The starting design is a 94-residue helical minibinder, modelled against a MoaD/ThiS family protein from Candidatus Methanosuratincola sp. All structures and outcomes here are model predictions, and experiments might show something different.

Target sequence: MKVRVTYMAVLRGVSEIPEREIEFNGSTLGDLVEFLRATEPAALKSRMFDESSRMRADIVVFINDADSMLTGGMAAPLKDGDEVVFLPSVHGG

Starting design: GVLLKDVMDELKREFREKLRKEFGDEVDEELEEEMLEEFDKEMRLFFRLMRHRFGVDDPDDEDVEISPEAVEFFRNYFRAFIDEMVEFFLRRLQ

Here is the predicted structure of the unmutated complex.
Amino acid sequence: MKVRVTYMAVLRGVSEIPEREIEFNGSTLGDLVEFLRATEPAALKSRMFDESSRMRADIVVFINDADSMLTGGMAAPLKDGDEVVFLPSVHGG
Amino acid sequence: GVLLKDVMDELKREFREKLRKEFGDEVDEELEEEMLEEFDKEMRLFFRLMRHRFGVDDPDDEDVEISPEAVEFFRNYFRAFIDEMVEFFLRRLQ
């Protein structure tokens, strides 16, 4: 399936291509996140994932402008053409 | 309340001032405008994603008045990341 991924804020700063189409095998946000864990550069991975390889709790993920926690978190379904945005929380915000 | 577009304009002026402080005359007007467009795009995307926390349903409604608390949240978010966005654009110059 193919989705559009956007990295915001500090993730944008360590990303070479902060907006791009990603083609991956899977159907959920968790499947996408596993693909990104395997394929993204080390600088971006260090800002997205903790030492246990879990996505950092301060990152909010939006699927088509909706907070993914409202549609199942890592189990949230994705479909072709979805827009997925990774927004790290702002300290003080 | 305060109009959201006025807060966005304020932050764009702050970003421009930061660019000029960091680079002086080495950043030409064309590059500066490109950087401002990218900053504006980031602010609009942030508002679109967070609009319900500001009590707004229309993602394109910049003429909405928002509470002082929401204004301060928006300001703090983008002031904290101005240095990171300046660094991002610097890498594009390399």
């Amino acid at each position: 399936m193919k989705v559009r991924v956007t990295y915001m804020a500090v993730l944008r700063g360590v990303s070479e291509i902060p907006e791009r189409e990603i083609e991956f095998n899977g159907s959920t946000l968790g499947d996408l996140v596993e693909f990104l864990r395997a394929t993204e550069p080390a600088a971006l991975k260090s800002r997205m994932f903790d030492e246990s390889s879990r996505m950092r709790a301060d990152i909010v993920v939006f699927i088509n402008d909706a907070d993914s926690m409202l549609t199942g978190g890592m189990a949230a379904p994705l479909k072709d053409g979805d827009e997925v945005v990774f927004l790290p929380s702002v300290h003080g915000g | 309340g305060v109009l959201l577009k006025d807060v966005m304009d304020e932050l764009k002026r702050e970003f421009r001032e930061k660019l000029r402080k960091e680079f002086g005359d080495e950043v030409d007007e064309e590059l500066e405008e490109e950087m401002l467009e990218e900053f504006d795009k980031e602010m609009r995307l942030f508002f679109r994603l967070m609009r319900h926390r500001f009590g707004v349903d229309d993602p394109d409604d910049e003429d909405v008045e928002i509470s002082p608390e929401a204004v301060e949240f928006f300001r703090n978010y983008f002031r904290a990341f101005i240095d990171e966005m300046v660094e991002f654009f610097l890498r594009r110059l390399q």

The binder meets the target with two helices. On helix 2, E38 and E42 form salt bridges with target R12, and R48 does so with target D65 and E83. Between them, L45, F46 and L49 cover a hydrophobic patch made of target M8, F62, V85 and L87. On helix 3, F73 touches target G93, Y77 meets target L87 and V90, F81 rests on target A9, and F88 on target G13.

Each trial makes replacements in the best binder so far, called the parent, and is compared with it.

## Trial 1

Q: Would dropping K41L+L49N from the panel mean missing a better predicted binder?

A: No, predicted binding declines sharply. In helix 2 of the parent, K41 only grazes target E19, while L49 nestles against target F62, D65 and V85. The variant cannot be placed reliably. A polar asparagine probably suits that largely hydrophobic spot poorly, though K41L may contribute.

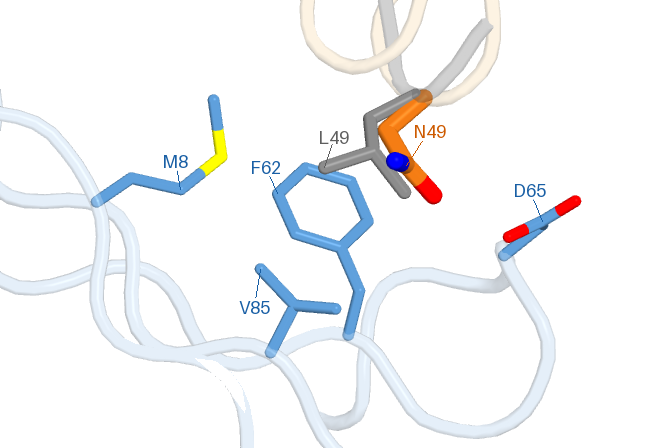
L49N, with the variant laid onto the parent's pose, shows the old side chain in gray, the new in orange, and target M8, F62, D65 and V85 in blue. Throughout, dashed lines are the polar contacts of just the one model drawn; the description keeps to bonds found in a majority of the models.

## Trial 2

Q: Does F73E+N76A+F81R enhance predicted binding?

A: No, it is essentially unaltered, and the parent stays. On helix 3, positions 73 and 76 give up their contacts near the target's C-terminus, while R81 touches target A9 as phenylalanine did. Binder Y77 gains a hydrogen bond to the target's P88 backbone, and binder E42 leaves target M8. None of the three original side chains appears essential.

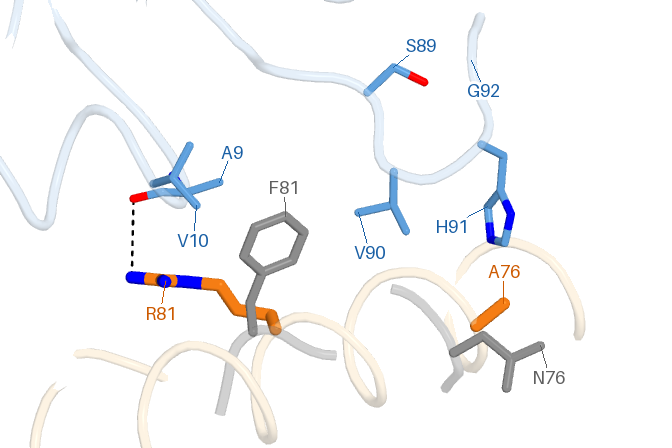
F81R and N76A are shown with target A9, V10 and S89 through G92.

## Trial 3

Q: Would K21E+E29P hurt the binder's modelled grip?

A: No, it should hold steady, and the parent is retained. Position 21 in helix 1 and position 29 in helix 2 make no lasting target contact before or after. Binder F73 and Y77 lose touch with target G93 and L87, respectively, at no evident cost.

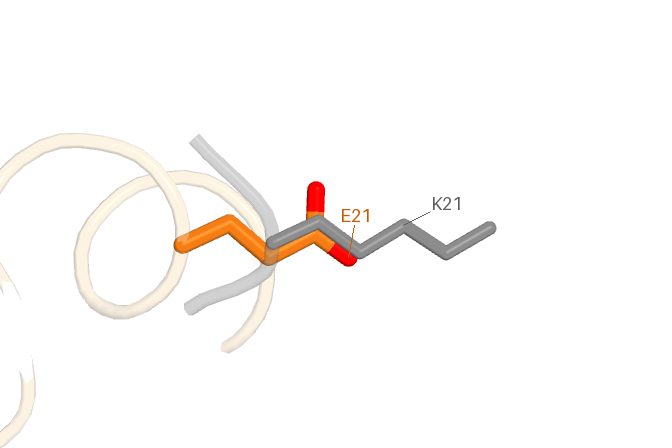
K21E is shown with no target residue near enough to draw.

## Trial 4

Q: Can Y77L+F81W be regarded as beneficial for predicted engagement?

A: No, it is computed to be inconsequential and is set aside. The smaller L77 keeps tyrosine's contact with target V90 but misses L87. W81 still touches target A9, adds a hydrogen bond to its backbone and reaches target R12. Gains and losses may cancel.

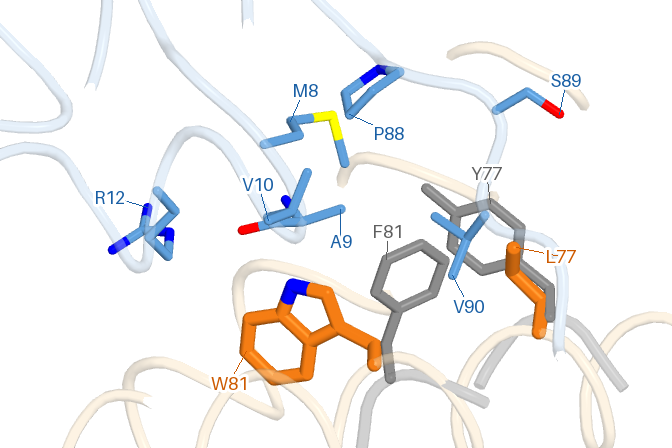
F81W and Y77L are shown with target M8, A9, V10, R12 and P88 through V90.

## Trial 5

Q: Would leaving out F46L+L49M mean overlooking a better predicted binder?

A: No, predicted binding declines. The parent's F46 lies against target L87, and its L49 against target F62, D65 and V85, but the variant's position is uncertain. Both new side chains are hydrophobic, which suggests that shape also matters on this patch.

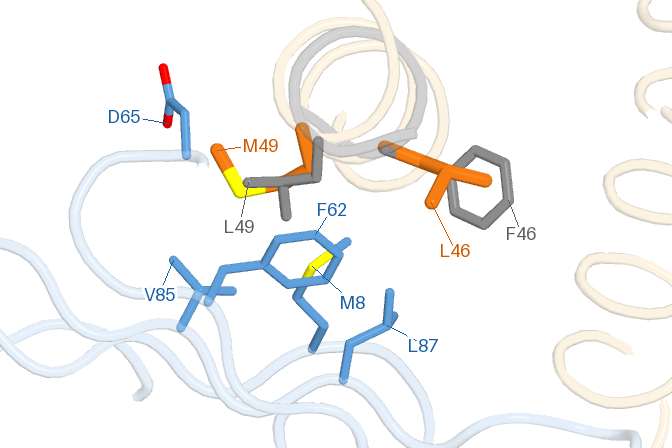
L49M and F46L are shown with target M8, F62, D65, V85 and L87.

## Trial 6

Q: Does E42D+Y77F strengthen binding in the model?

A: Yes, predicted binding improves, and this becomes the parent. D42 keeps glutamate's contact with target M8, hydrogen bond to the A9 backbone and salt bridge with R12, and now also presses against R12. F77 retains target L87 but lets go of V90, while binder F88 gains target V14. The shorter acid may fit more snugly, though its effect is not isolated.

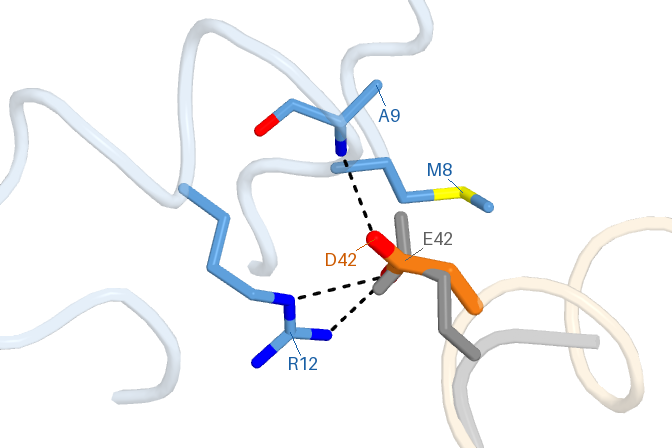
E42D is shown with target M8, A9 and R12.

## Trial 7

Q: Would E38V+F46I loosen the predicted grip?

A: Yes, greatly. In the parent, E38 now only brushes target R12, and F46 covers target L87. No dependable arrangement emerges for the variant. Both newcomers branch close to the backbone, which helices tend to disfavor, and isoleucine may cover L87 less well than a ring.

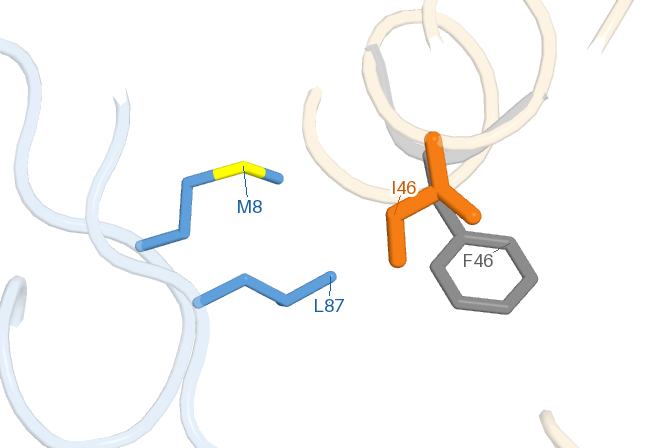
F46I is shown with target M8 and L87.

## Trial 8

Q: Is L45E+E84R beneficial for modelled engagement?

A: No, it is predicted to be highly detrimental. The parent's L45 sits against target M8 and V85, and its E84 on helix 3 against target V10 and V90. The variant's placement is unreliable. Burying a charge at 45 is a plausible cause, although reversing the charge at 84 could also hurt.

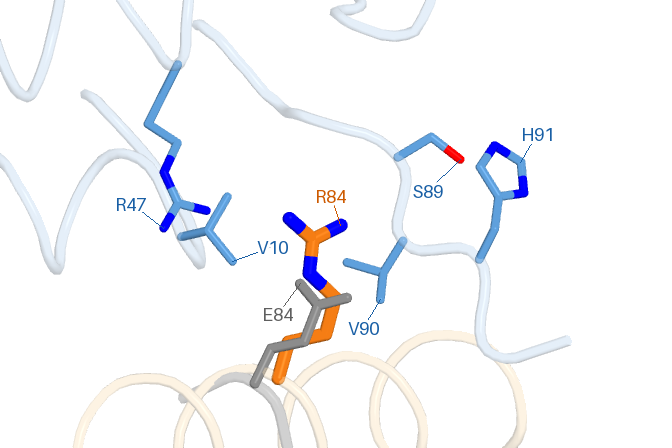
E84R, with the variant laid onto the parent's pose, is shown with target V10, R47 and S89 through H91.

## Trial 9

Q: Would discarding K41H+R48S cost the panel a better predicted binder?

A: No, predicted binding falls steeply. K41 only skims target R12 and E19, but R48 forms salt bridges with target D65 and E83. Serine has neither the charge nor the reach for these, which may be why the variant finds no convincing position.

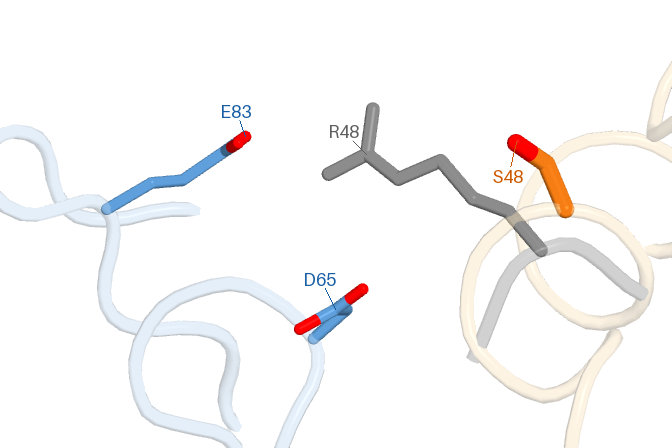
R48S is shown with target D65 and E83.

## Trial 10

Q: Does E38N+F77Q enhance computed binding?

A: Yes, it does, and this is the new parent. N38 settles against target R12, which glutamate only brushed. Q77 trades phenylalanine's contact with target L87 for hydrogen bonds to target S89 and the backbone of P88 and V90. Binder K41 also gains a salt bridge with target E19. An amide can donate and accept hydrogen bonds, so it plausibly suits this stretch, though the pair shares the credit.

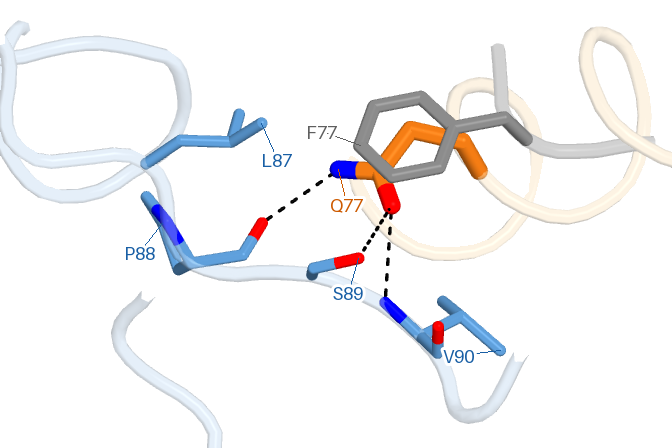
F77Q is shown with target L87 through V90.

## Trial 11

Q: Would E30A+N76E weaken the modelled grip?

A: No, it is predicted to improve it, and both replacements carry forward. Position 30 in helix 2 stays clear of the target, position 76 only grazes target V90 either way, and binder K41 loses its bridge to target E19. These contacts do not explain the gain.

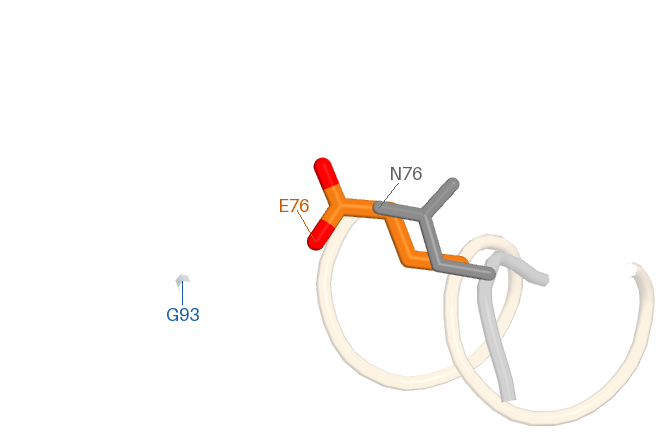
N76E is shown with target G93.

## Trial 12

Q: Can A80F+F88L be counted as a predicted benefit?

A: No, it makes little computed difference, so the parent stands. On helix 3, F80 touches target V90 as alanine did, while L88 keeps target G13 and V14 but loses V10. Binder K41 regains target E19, and binder R92 hydrogen-bonds to the target's G13 backbone, but binder M85 leaves target A9.

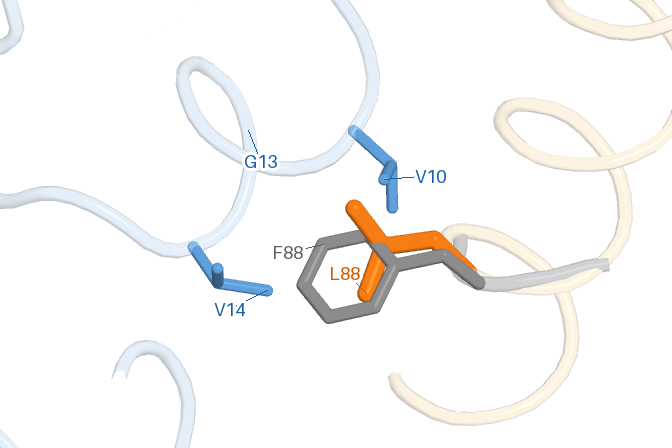
F88L is shown with target V10, G13 and V14.

## Trial 13

Q: Would dropping E26R+F81T+F88L mean missing a better predicted binder?

A: Yes, it is predicted to bind better and becomes the parent. Loop position 26 has no lasting target contact in either form. T81 keeps target A9 but gives up phenylalanine's contacts with L87 and P88. L88 and the surrounding contacts change just as in trial 12. That points tentatively to E26R or F81T, although the contacts offer no clear reason.

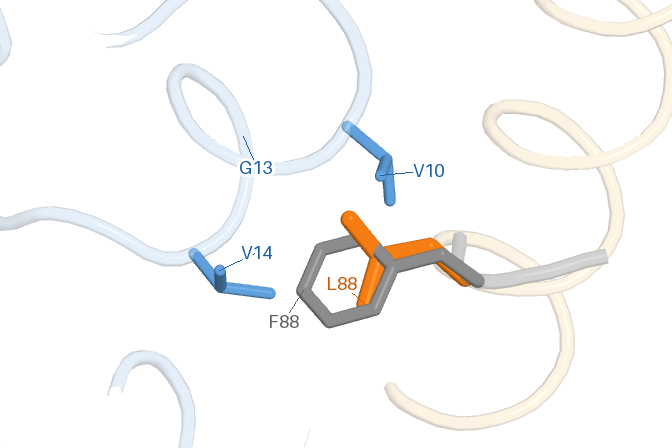
F88L is shown beside target V10, G13 and V14.

## Trial 14

Q: Does V2I+M43Q+A80F improve modelled binding?

A: No, it is about the same, and the parent remains. Position 2 near the N-terminus and position 43 in helix 2 stay off the target. F80 spreads over target P88, S89 and V90, where alanine only grazed V90, and binder L88 reaches target V10. The added contact brings no evident reward.

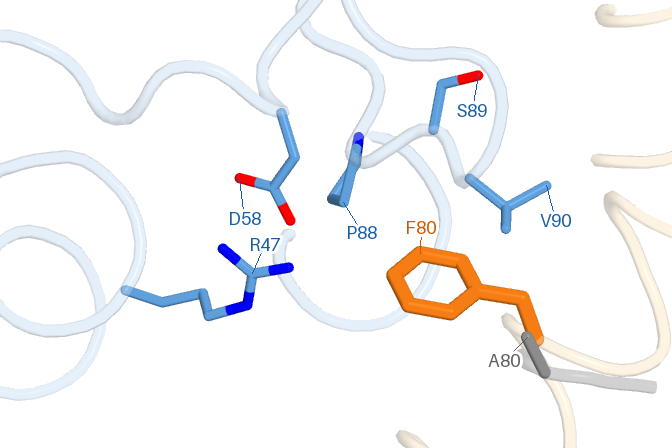
A80F is shown with target R47, D58 and P88 through V90.

## Trial 15

Q: Would F46L+R51Y+Q77Y hurt the predicted grip?

A: Yes, severely. L46 still touches target L87, but Y51 on helix 2 loses arginine's salt bridge with target D65. Y77 contacts target A9 and L87 through V90, yet keeps only the P88 hydrogen bond of glutamine's set. Binder F73 and E76 also release target H91. Lost polar interactions may outweigh the broader packing.

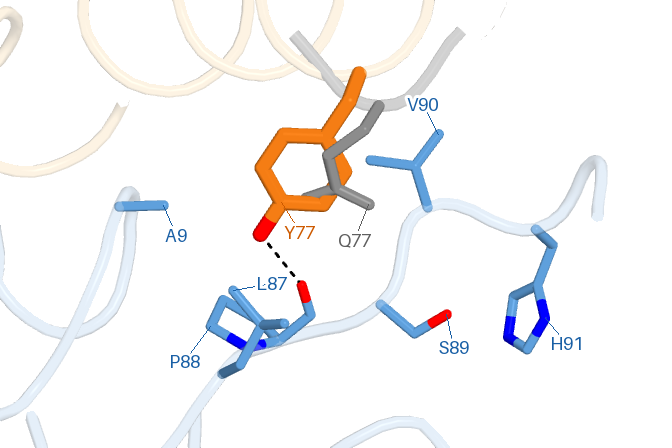
Q77Y is shown with target A9 and L87 through H91.

## Trial 16

Q: Can E29P+A80F be regarded as helpful in the model?

A: No, its predicted effect is negligible, and it is not kept. Position 29 again stays away from the target, while F80 firms up alanine's light touch on target V90. As before, a ring at 80 seems tolerated without helping.

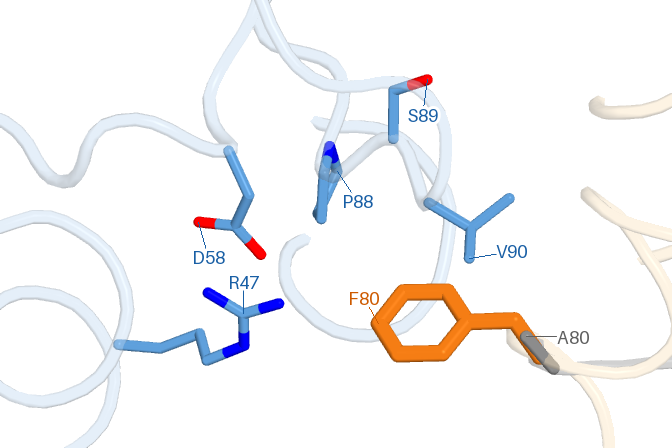
A80F is shown beside target R47, D58 and P88 through V90.

## Trial 17

Q: Would omitting N38W+Q77T mean losing a better predicted binder?

A: No, predicted binding drops a long way. W38 lies against target R12 as asparagine did. T77 loses the hydrogen bonds to target P88, S89 and V90 and only grazes H91, while binder M85 leaves target V10. Threonine is probably too short to stand in for glutamine, though tryptophan's bulk may also count.

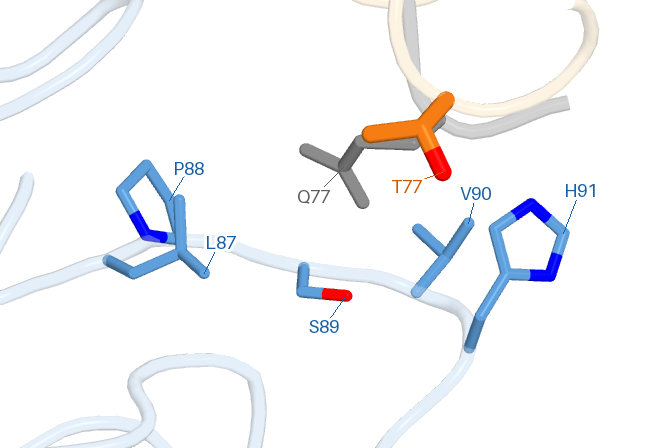
Q77T is shown with target L87 through H91.

## Trial 18

Q: Does R48E+L49Q+R51Y enhance predicted binding?

A: No, it greatly reduces it. E48 loses the salt bridges with target D65 and E83, and Y51 loses the one with D65. Q49 keeps leucine's contacts with target F62 and D65 and adds hydrogen bonds to D65. These apparently cannot make up for removing two positive charges and placing a negative one beside the target's acids.

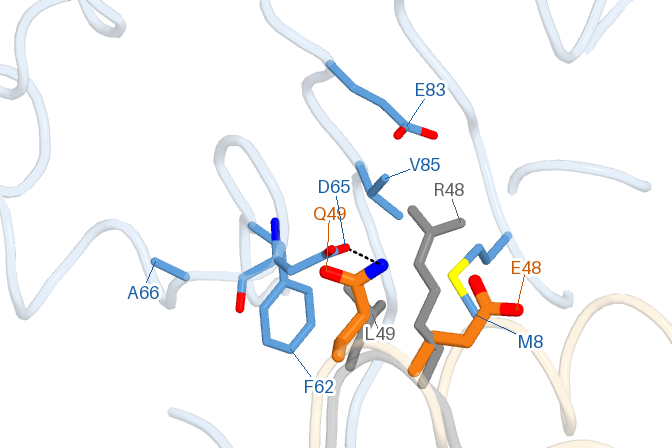
L49Q and R48E are shown with target M8, F62, D65, A66, E83 and V85.

## The resulting design

The best design comes from trial 13 and carries E26R+E30A+E38N+E42D+N76E+Y77Q+F81T+F88L relative to the start. Its predicted binding is far better than the starting design's, and its interface is modelled with confidence.

Final design: GVLLKDVMDELKREFREKLRKEFGDRVDEALEEEMLENFDKDMRLFFRLMRHRFGVDDPDDEDVEISPEAVEFFREQFRATIDEMVELFLRRLQ

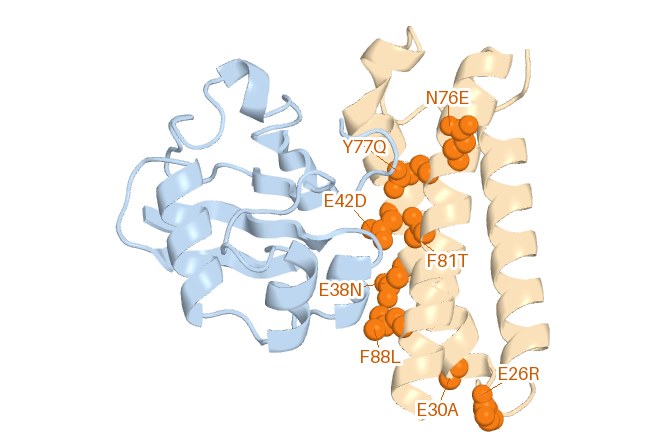
The final complex shows the target in pale blue, the binder in pale orange, and side chains that differ from the start as orange spheres.

## What this target wants

On binder helix 2, the predictions favor a hydrophobic center with complementary polar residues on either side. L45, F46 and L49 cover target M8, L87 and F62. R48 and R51 answer target D65, with R48 also reaching E83. D42 pairs with target R12 and the A9 backbone, N38 rests against R12, and K41 pairs with target E19.

On helix 3, they favor glutamine at 77 to hydrogen-bond with target P88 through V90, while F73 and E76 meet target H91. E84 pairs with target R47, and M85 and L88 supply hydrophobic contact with target V10, G13 and V14, next to R92's hydrogen bond to the G13 backbone. Position 81 accepts varied side chains, including a small threonine, and extra bulk at 80 shows no predicted advantage.

The predictions argue against putting polar or charged groups at 45 and 49, removing the ring at 46, losing the positive charges at 48 and 51, or exchanging Q77 for threonine or tyrosine. Every replacement was tried alongside others, so these preferences for individual positions remain inferences.